The target is the flagellar protein FliS from a Planctomycetaceae bacterium.

Target sequence: MKAHLKYQQNAIQSWMRIDMLLYIYDKTVQYTQTGIQLIESGRTQELPMARLQLQKAIVVITDGLDQDGGELPMNIRRLCLFILDLIRGESATDWKTALELLTELREGFQSIEQEARELECRGVIRGLDPVRG

Starting nanobody (VHH), numbered sequentially along the chain: EVQLVESGGGLVQPGGSLRLSCAASGSIGFIKRMAWYRQAPGKGRELVAGITFLGRTEYADSVKGRFTISRDNAKNTLYLQMNSLRPEDTAVYYCAFRAYNSERSEFVDYWGQGTLVTVSS

This is the structural model for those sequences.
Amino acid sequence: MKAHLKYQQNAIQSWMRIDMLLYIYDKTVQYTQTGIQLIESGRTQELPMARLQLQKAIVVITDGLDQDGGELPMNIRRLCLFILDLIRGESATDWKTALELLTELREGFQSIEQEARELECRGVIRGLDPVRG
Amino acid sequence: EVQLVESGGGLVQPGGSLRLSCAASGSIGFIKRMAWYRQAPGKGRELVAGITFLGRTEYADSVKGRFTISRDNAKNTLYLQMNSLRPEDTAVYYCAFRAYNSERSEFVDYWGQGTLVTVSS
């Protein structure tokens, strides 16, 4: 078995996982915005569905974290648990706090993805796609 | 009642180093941002450095490259490593935590009492 094929498969899987996480983060922002709109328009009877969608997305994020991956995954988990507590109620202020925190989390992962792609284009990243080299 | 307690201040010669620490006593809510401020005699309080829960940092221009902010979220503890100290760094340094207050359903700022840093030959 050639080492290049093994590295290629690992790099592709890593990129797909990052793209999927960014998609899920985008959804958490959208679901939170929907919840805020429902609360502010007095449509709180519809809020349980938006909350459930957001809760499921946050659980996917936490389930995908490497618990042995050091400080950053552990802090993301703590942040997600706090957000889950914020959205249990119908407080627009708490949901807006959740939106702020989820937006910051998404921006952090977007920056990591952009940096990794830029480094790969310049040939600096060793752990991604060794197919050409 | 929550209190922030700074430590590590003192007298140091120009070019020296100090490490400040700040920890919360009591039950504090989720902390989304920690920061160091300083106030020299006769001047207003100014931001020195800040750090978010996920680690994004900011620094005043006057301290960039010389000071490093860090934190330990598990211990609710904030640090400031100050290198290449100058006389103009002389000030009382305050830590500030922006933390969730569940009774008010909002983030509020908690402040320490301050620790004096004197840079003098």

All structures and binding effects described here are model predictions, and experiments might show something different.

The first variant carries Phe30→Thr in the binder's CDR1, where the phenyl ring rests against target Leu79 and Phe82. It is a far poorer predicted binder than the starting design, which remains the incumbent. Threonine keeps the contact with Phe82 but loses Leu79, and packing rearranges in the other binder loops. A short, partly polar side chain probably covers too little of this hydrophobic helix face.

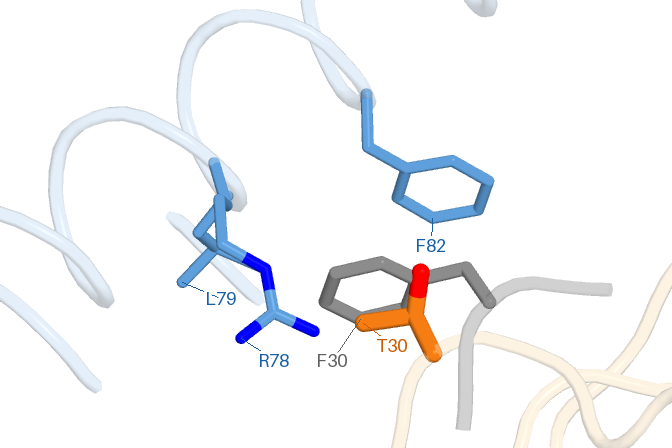
Phe30→Thr beside target Arg78, Leu79 and Phe82, with the old side chain in gray, the new one in orange and target residues in blue. Dashes in these pictures mark polar contacts in a single prediction; the discussion ignores those that don't recur across predictions.

Phe30→Val replaces the same ring, and its packing against target Leu79 and Phe82, with a small, purely hydrocarbon group. The mutation is expected to reduce affinity sharply and is dropped. No reliable pose emerges, so valine's contacts cannot be described, but the result suggests that hydrophobicity alone is not enough here.

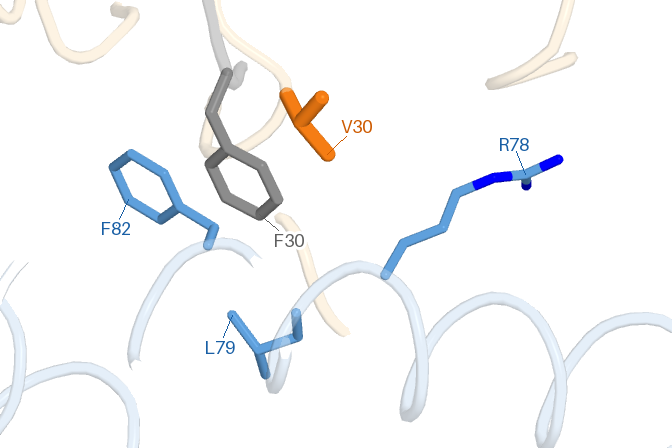
Phe30→Val, laid onto the incumbent's pose, with target Arg78, Leu79 and Phe82.

With Phe30→Trp, a larger aromatic group takes the place of the ring lying on target Leu79 and Phe82. This variant is expected to be a much weaker binder, and the incumbent stands. Its placement on the target is uncertain. The indole may be too large or differently shaped for the space that a phenyl ring fills.

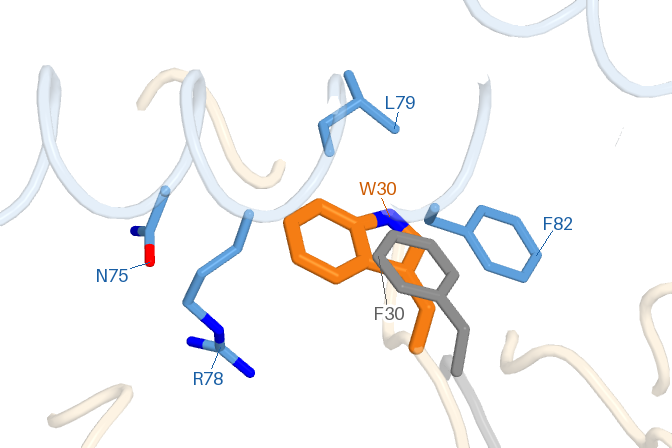
Phe30→Trp near target Asn75, Arg78, Leu79 and Phe82.

In CDR2, Arg56→Gln removes the charge from a binder residue that only grazes target Glu104. Predicted affinity is essentially unchanged, and arginine is retained. Glutamine lies lightly against target Gly108 and Ser111. Neither side chain engages the target firmly, which may be why the exchange matters so little.

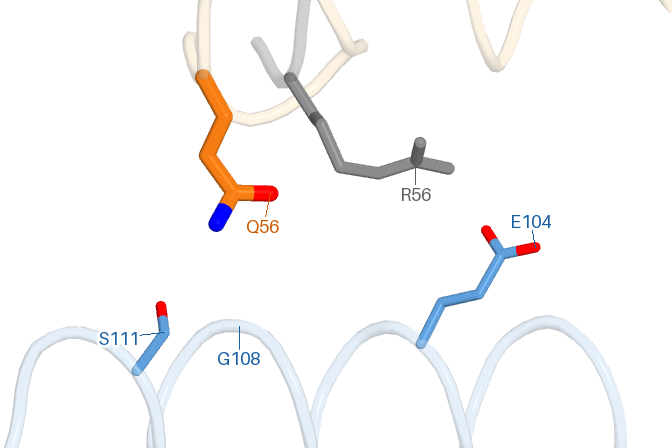
Arg56→Gln with target Glu104, Gly108 and Ser111.

Tyr100→Asn alters a CDR3 residue that packs against target Phe82 and Leu86 and forms a hydrogen bond with Asp94. The result is a poorer predicted binder, which is set aside. Asparagine scarcely reaches Phe82. Binder Ser105 picks up a hydrogen bond to target Asp94, but this apparently cannot make up for the missing aromatic packing.

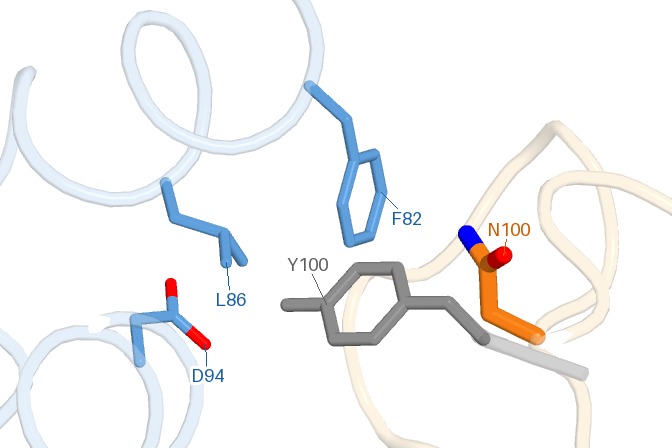
Tyr100→Asn with target Phe82, Leu86 and Asp94.

Phe30→Tyr adds a hydroxyl to the CDR1 ring that covers target Leu79 and Phe82. The mutation is expected to reduce affinity, so phenylalanine stays. Tyrosine packs against the same residues, and the contacts therefore do not explain the loss. One possibility is that the hydroxyl gives up water in a nonpolar site without finding a partner in return.

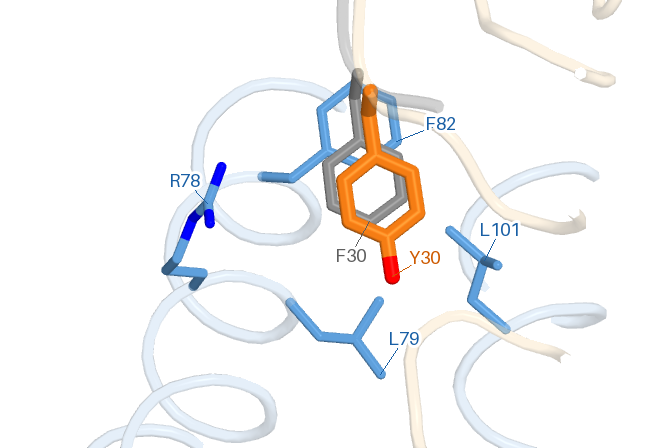
Phe30→Tyr among target Arg78, Leu79, Phe82 and Leu101.

In CDR3, Ser105→Arg lengthens a binder side chain that makes only glancing contact with target Thr93 and Asp94. This variant is a better predicted binder and becomes the incumbent. Arginine brushes the same residues and also Ser91 in a target loop, with no firm interaction to account for the gain. A positive charge near the acidic Asp94 may help through longer-range attraction.

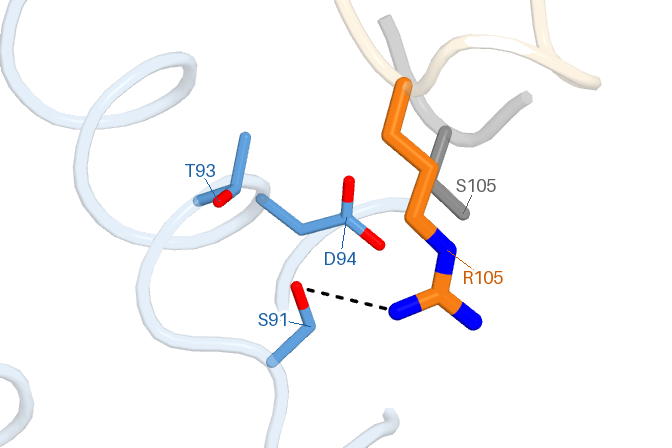
Ser105→Arg beside target Ser91, Thr93 and Asp94.

On the Arg105 background, Phe107→Leu changes a CDR3 residue that sits against target Thr97. The mutation is expected to enhance affinity and is carried forward. Leucine preserves the Thr97 contact, while binder Phe30 now reaches target Leu101, and binder Lys32 adds packing against target Glu100 and a salt bridge to Glu104. The smaller hydrophobic side chain plausibly lets CDR1 settle closer to the helix.

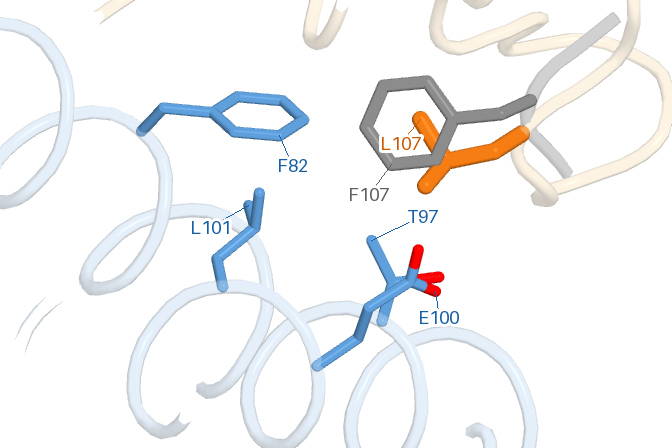
Phe107→Leu with target Phe82, Thr97, Glu100 and Leu101.

Lys32→Val is made in an incumbent that now holds Arg105 and Leu107. This CDR1 lysine lies along target Glu100 and Leu101 and forms salt bridges with Glu100 and Glu104. The variant is expected to be a far weaker binder and is discarded. Valine packs against target Leu79 instead, and the pose shifts, with binder Phe30 leaving target Phe82 and Leu101 for Asn75. The damage may owe more to this displacement than to the missing charge.

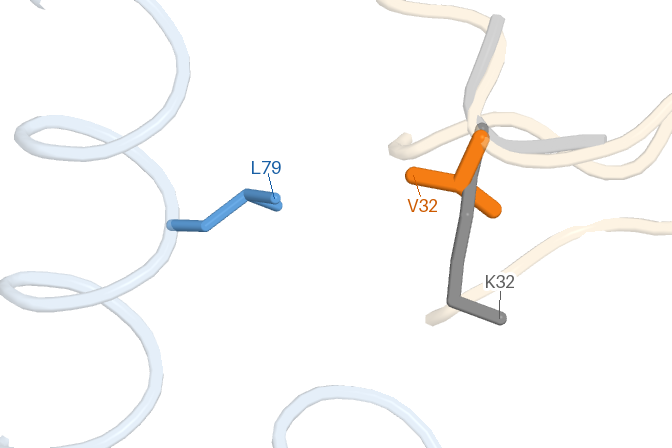
Lys32→Val near target Leu79, with the incumbent laid onto the new pose.

Phe30→Val is tested again in the present incumbent, where the ring touches target Leu101 as well as Leu79 and Phe82. It gives a much poorer predicted binder and is not kept. Once more, no dependable pose is found. The CDR3 mutations do not seem to have relieved the binder's reliance on this ring.

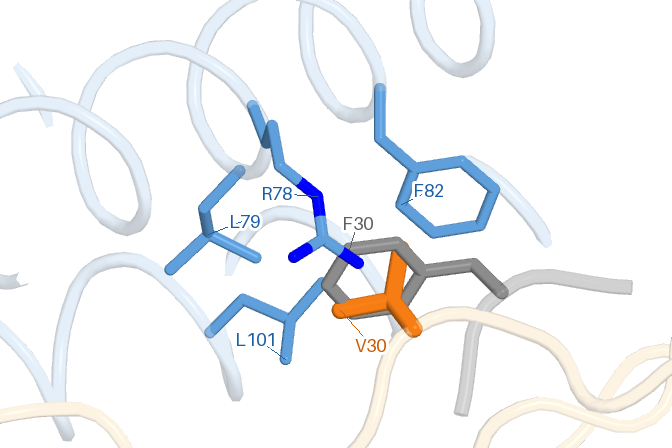
Phe30→Val with target Arg78, Leu79, Phe82 and Leu101.

Lys32→Ser puts a small polar residue in place of the lysine that packs against target Glu100 and Leu101 and pairs with Glu100 and Glu104. Predicted binding stays about level, and the incumbent keeps its lysine. Serine only skims Leu101. Binder Arg98 takes over the salt bridge to target Glu100, while binder Arg71 loses its bridge to target Glu71. The lysine thus appears dispensable when its replacement is unobtrusive and another basic residue can serve the acidic patch.

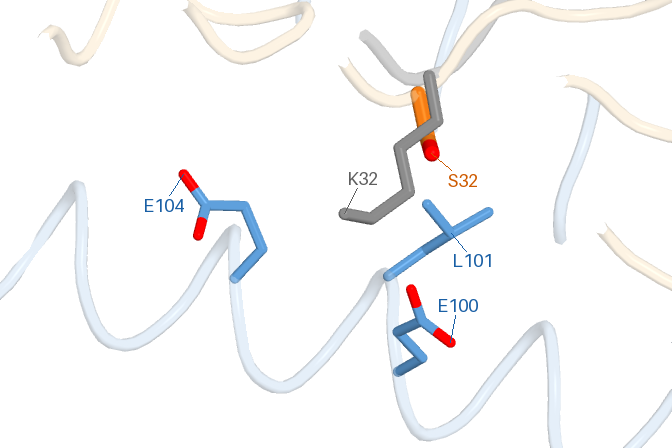
Lys32→Ser facing target Glu100, Leu101 and Glu104.

Tyr100→Asn is also revisited, with the binder's tyrosine now packed against target Phe82, Leu86 and Asp94 and still hydrogen-bonded to Asp94. A weaker binder is expected, and tyrosine is retained. Asparagine makes only marginal contact with Phe82, and the pose shifts. Binder Leu107 moves onto target Phe82 and binder Arg105 onto target Asp85, but binder Phe30 loses target Leu101. The tyrosine probably helps to set the binder's orientation as well as burying surface.

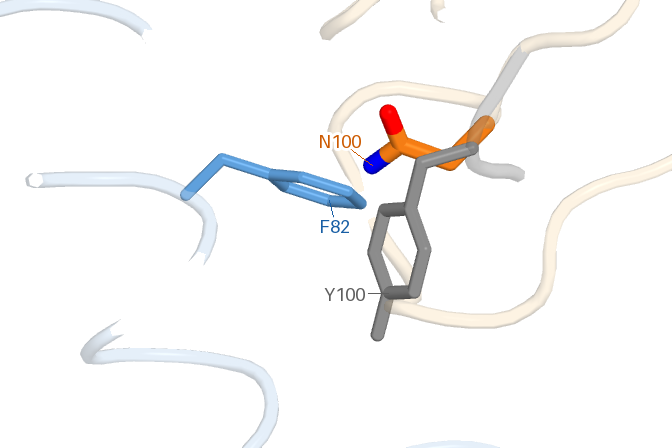
Tyr100→Asn beside target Phe82, with the incumbent laid onto the new pose.

Lys32→Tyr brings an aromatic ring to the CDR1 position where lysine engages target Glu100, Leu101 and Glu104. The mutation is expected to reduce affinity greatly, leaving the incumbent in place. Tyrosine packs against Leu101 and Glu104 without the salt bridges, and the binder adopts a different pose. Taken with valine and serine, this suggests that the site accepts a flexible or very small side chain, whereas branched or rigid bulk disturbs the fit.

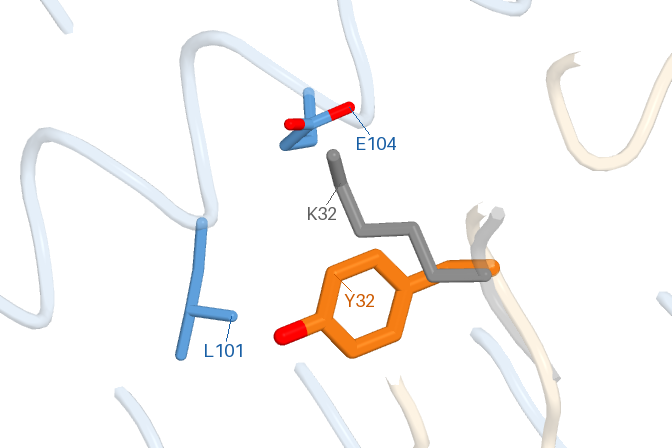
Lys32→Tyr near target Leu101 and Glu104, with the incumbent laid onto the new pose.

Gly55→Tyr adds a side chain at a CDR2 position that has no consistent contact with the target. The variant is expected to be a stronger binder, and Tyr55 joins Arg105 and Leu107 in the incumbent. The new ring lies against target Glu71 and Leu72. Binder Phe53 and Leu54 gain packing against target Glu104, and binder Phe30 against target Arg78. The added buried surface seems to outweigh the losses, which include the salt bridge from binder Arg71 to target Glu71.

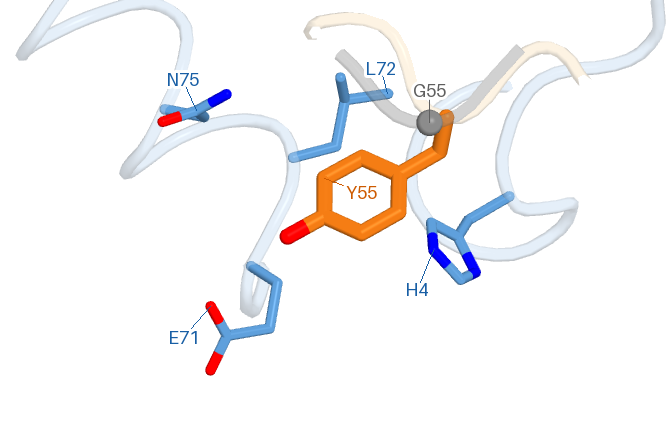
Gly55→Tyr with target His4, Glu71, Leu72 and Asn75.

Phe30→Ser removes a binder ring that by now contacts target Arg78, Leu79, Phe82 and Leu101. This is a far poorer predicted binder, and the incumbent is unchanged. The variant cannot be placed on the target with any certainty. As with threonine and valine, a small side chain presumably leaves the hydrophobic patch poorly covered.

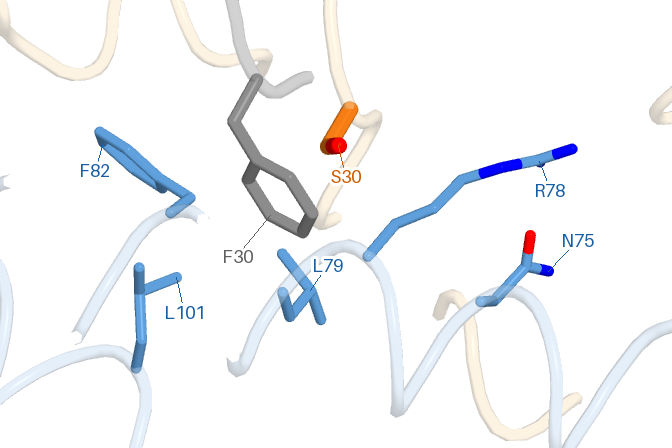
Phe30→Ser among target Asn75, Arg78, Leu79, Phe82 and Leu101.

Arg105→Lys exchanges one basic residue for another in CDR3. In the current incumbent, the arginine has a backbone hydrogen bond with target Thr93 and a salt bridge with Asp94. Little change in affinity is expected, and arginine stays. Lysine reproduces both interactions and also packs against Asp94, which suggests that a positive charge on a long side chain matters more than the guanidinium group itself.

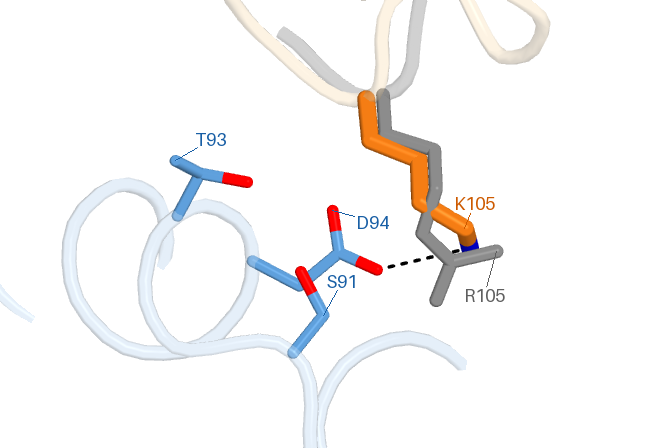
Arg105→Lys beside target Ser91, Thr93 and Asp94.

Leu107→Trp enlarges the CDR3 side chain that rests on target Thr97. The variant is a poorer predicted binder and is not adopted. Tryptophan keeps Thr97, reaches target Leu101 and forms a hydrogen bond with Glu100, but binder Phe30 loses Leu101 and binder Leu54 loses target Glu104. Since leucine also outperforms phenylalanine here, a bulky ring probably makes its own contacts at the expense of its neighbors' packing.

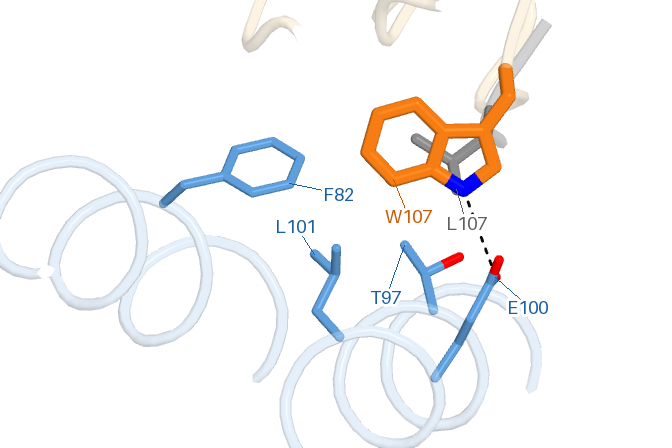
Leu107→Trp with target Phe82, Thr97, Glu100 and Leu101.

The best design overall combines Gly55→Tyr, Ser105→Arg and Phe107→Leu. It is a far better predicted binder than the starting nanobody, and its interface is modelled with confidence.

Final sequence: EVQLVESGGGLVQPGGSLRLSCAASGSIGFIKRMAWYRQAPGKGRELVAGITFLYRTEYADSVKGRFTISRDNAKNTLYLQMNSLRPEDTAVYYCAFRAYNSERRELVDYWGQGTLVTVSS

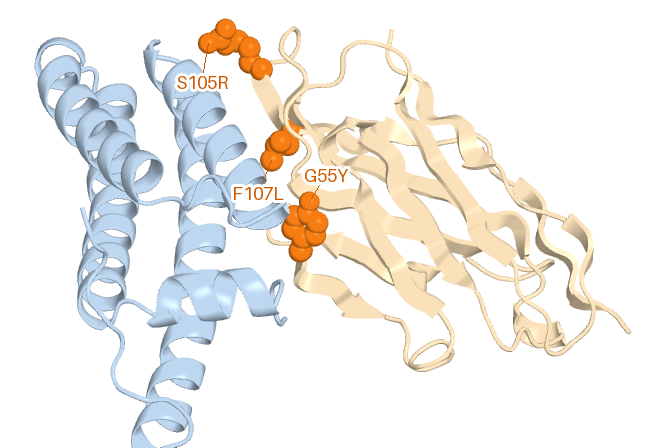
The final complex, with the target in pale blue, the binder in pale orange and the mutated side chains Tyr55, Arg105 and Leu107 as orange spheres.

Against FliS, the predictions favor a binder that covers a hydrophobic helical surface and meets the neighboring acidic residues with polar or basic groups. Binder Phe30 is central, lying on target Arg78, Leu79, Phe82 and Leu101, and every replacement tried, whether smaller, larger or hydroxylated, lowers predicted affinity. Binder Tyr100 extends the aromatic packing over target Phe82 and Leu86 while bonding to Asp94, a role that asparagine does not fill. In CDR2, Phe53 and Leu54 cover more of the target's leucines, and framework Asn73 forms a hydrogen bond with target Asn75, although no variant tests these positions. Beside them, tyrosine is preferred to glycine at binder position 55, where it reaches target Glu71 and Leu72.

The predictions also favor a long basic residue, arginine or lysine, at binder position 105 near target Asp94, and a moderately sized aliphatic residue at position 107 against target Thr97. Binder position 32 accepts lysine or serine, and position 56 arginine or glutamine. The changes to avoid are replacing Phe30, removing the ring of Tyr100, placing valine or tyrosine at position 32, and putting aromatic bulk at position 107. At positions 32 and 107, a side chain that gains contacts of its own can still reduce predicted affinity, apparently by unsettling the packing around it.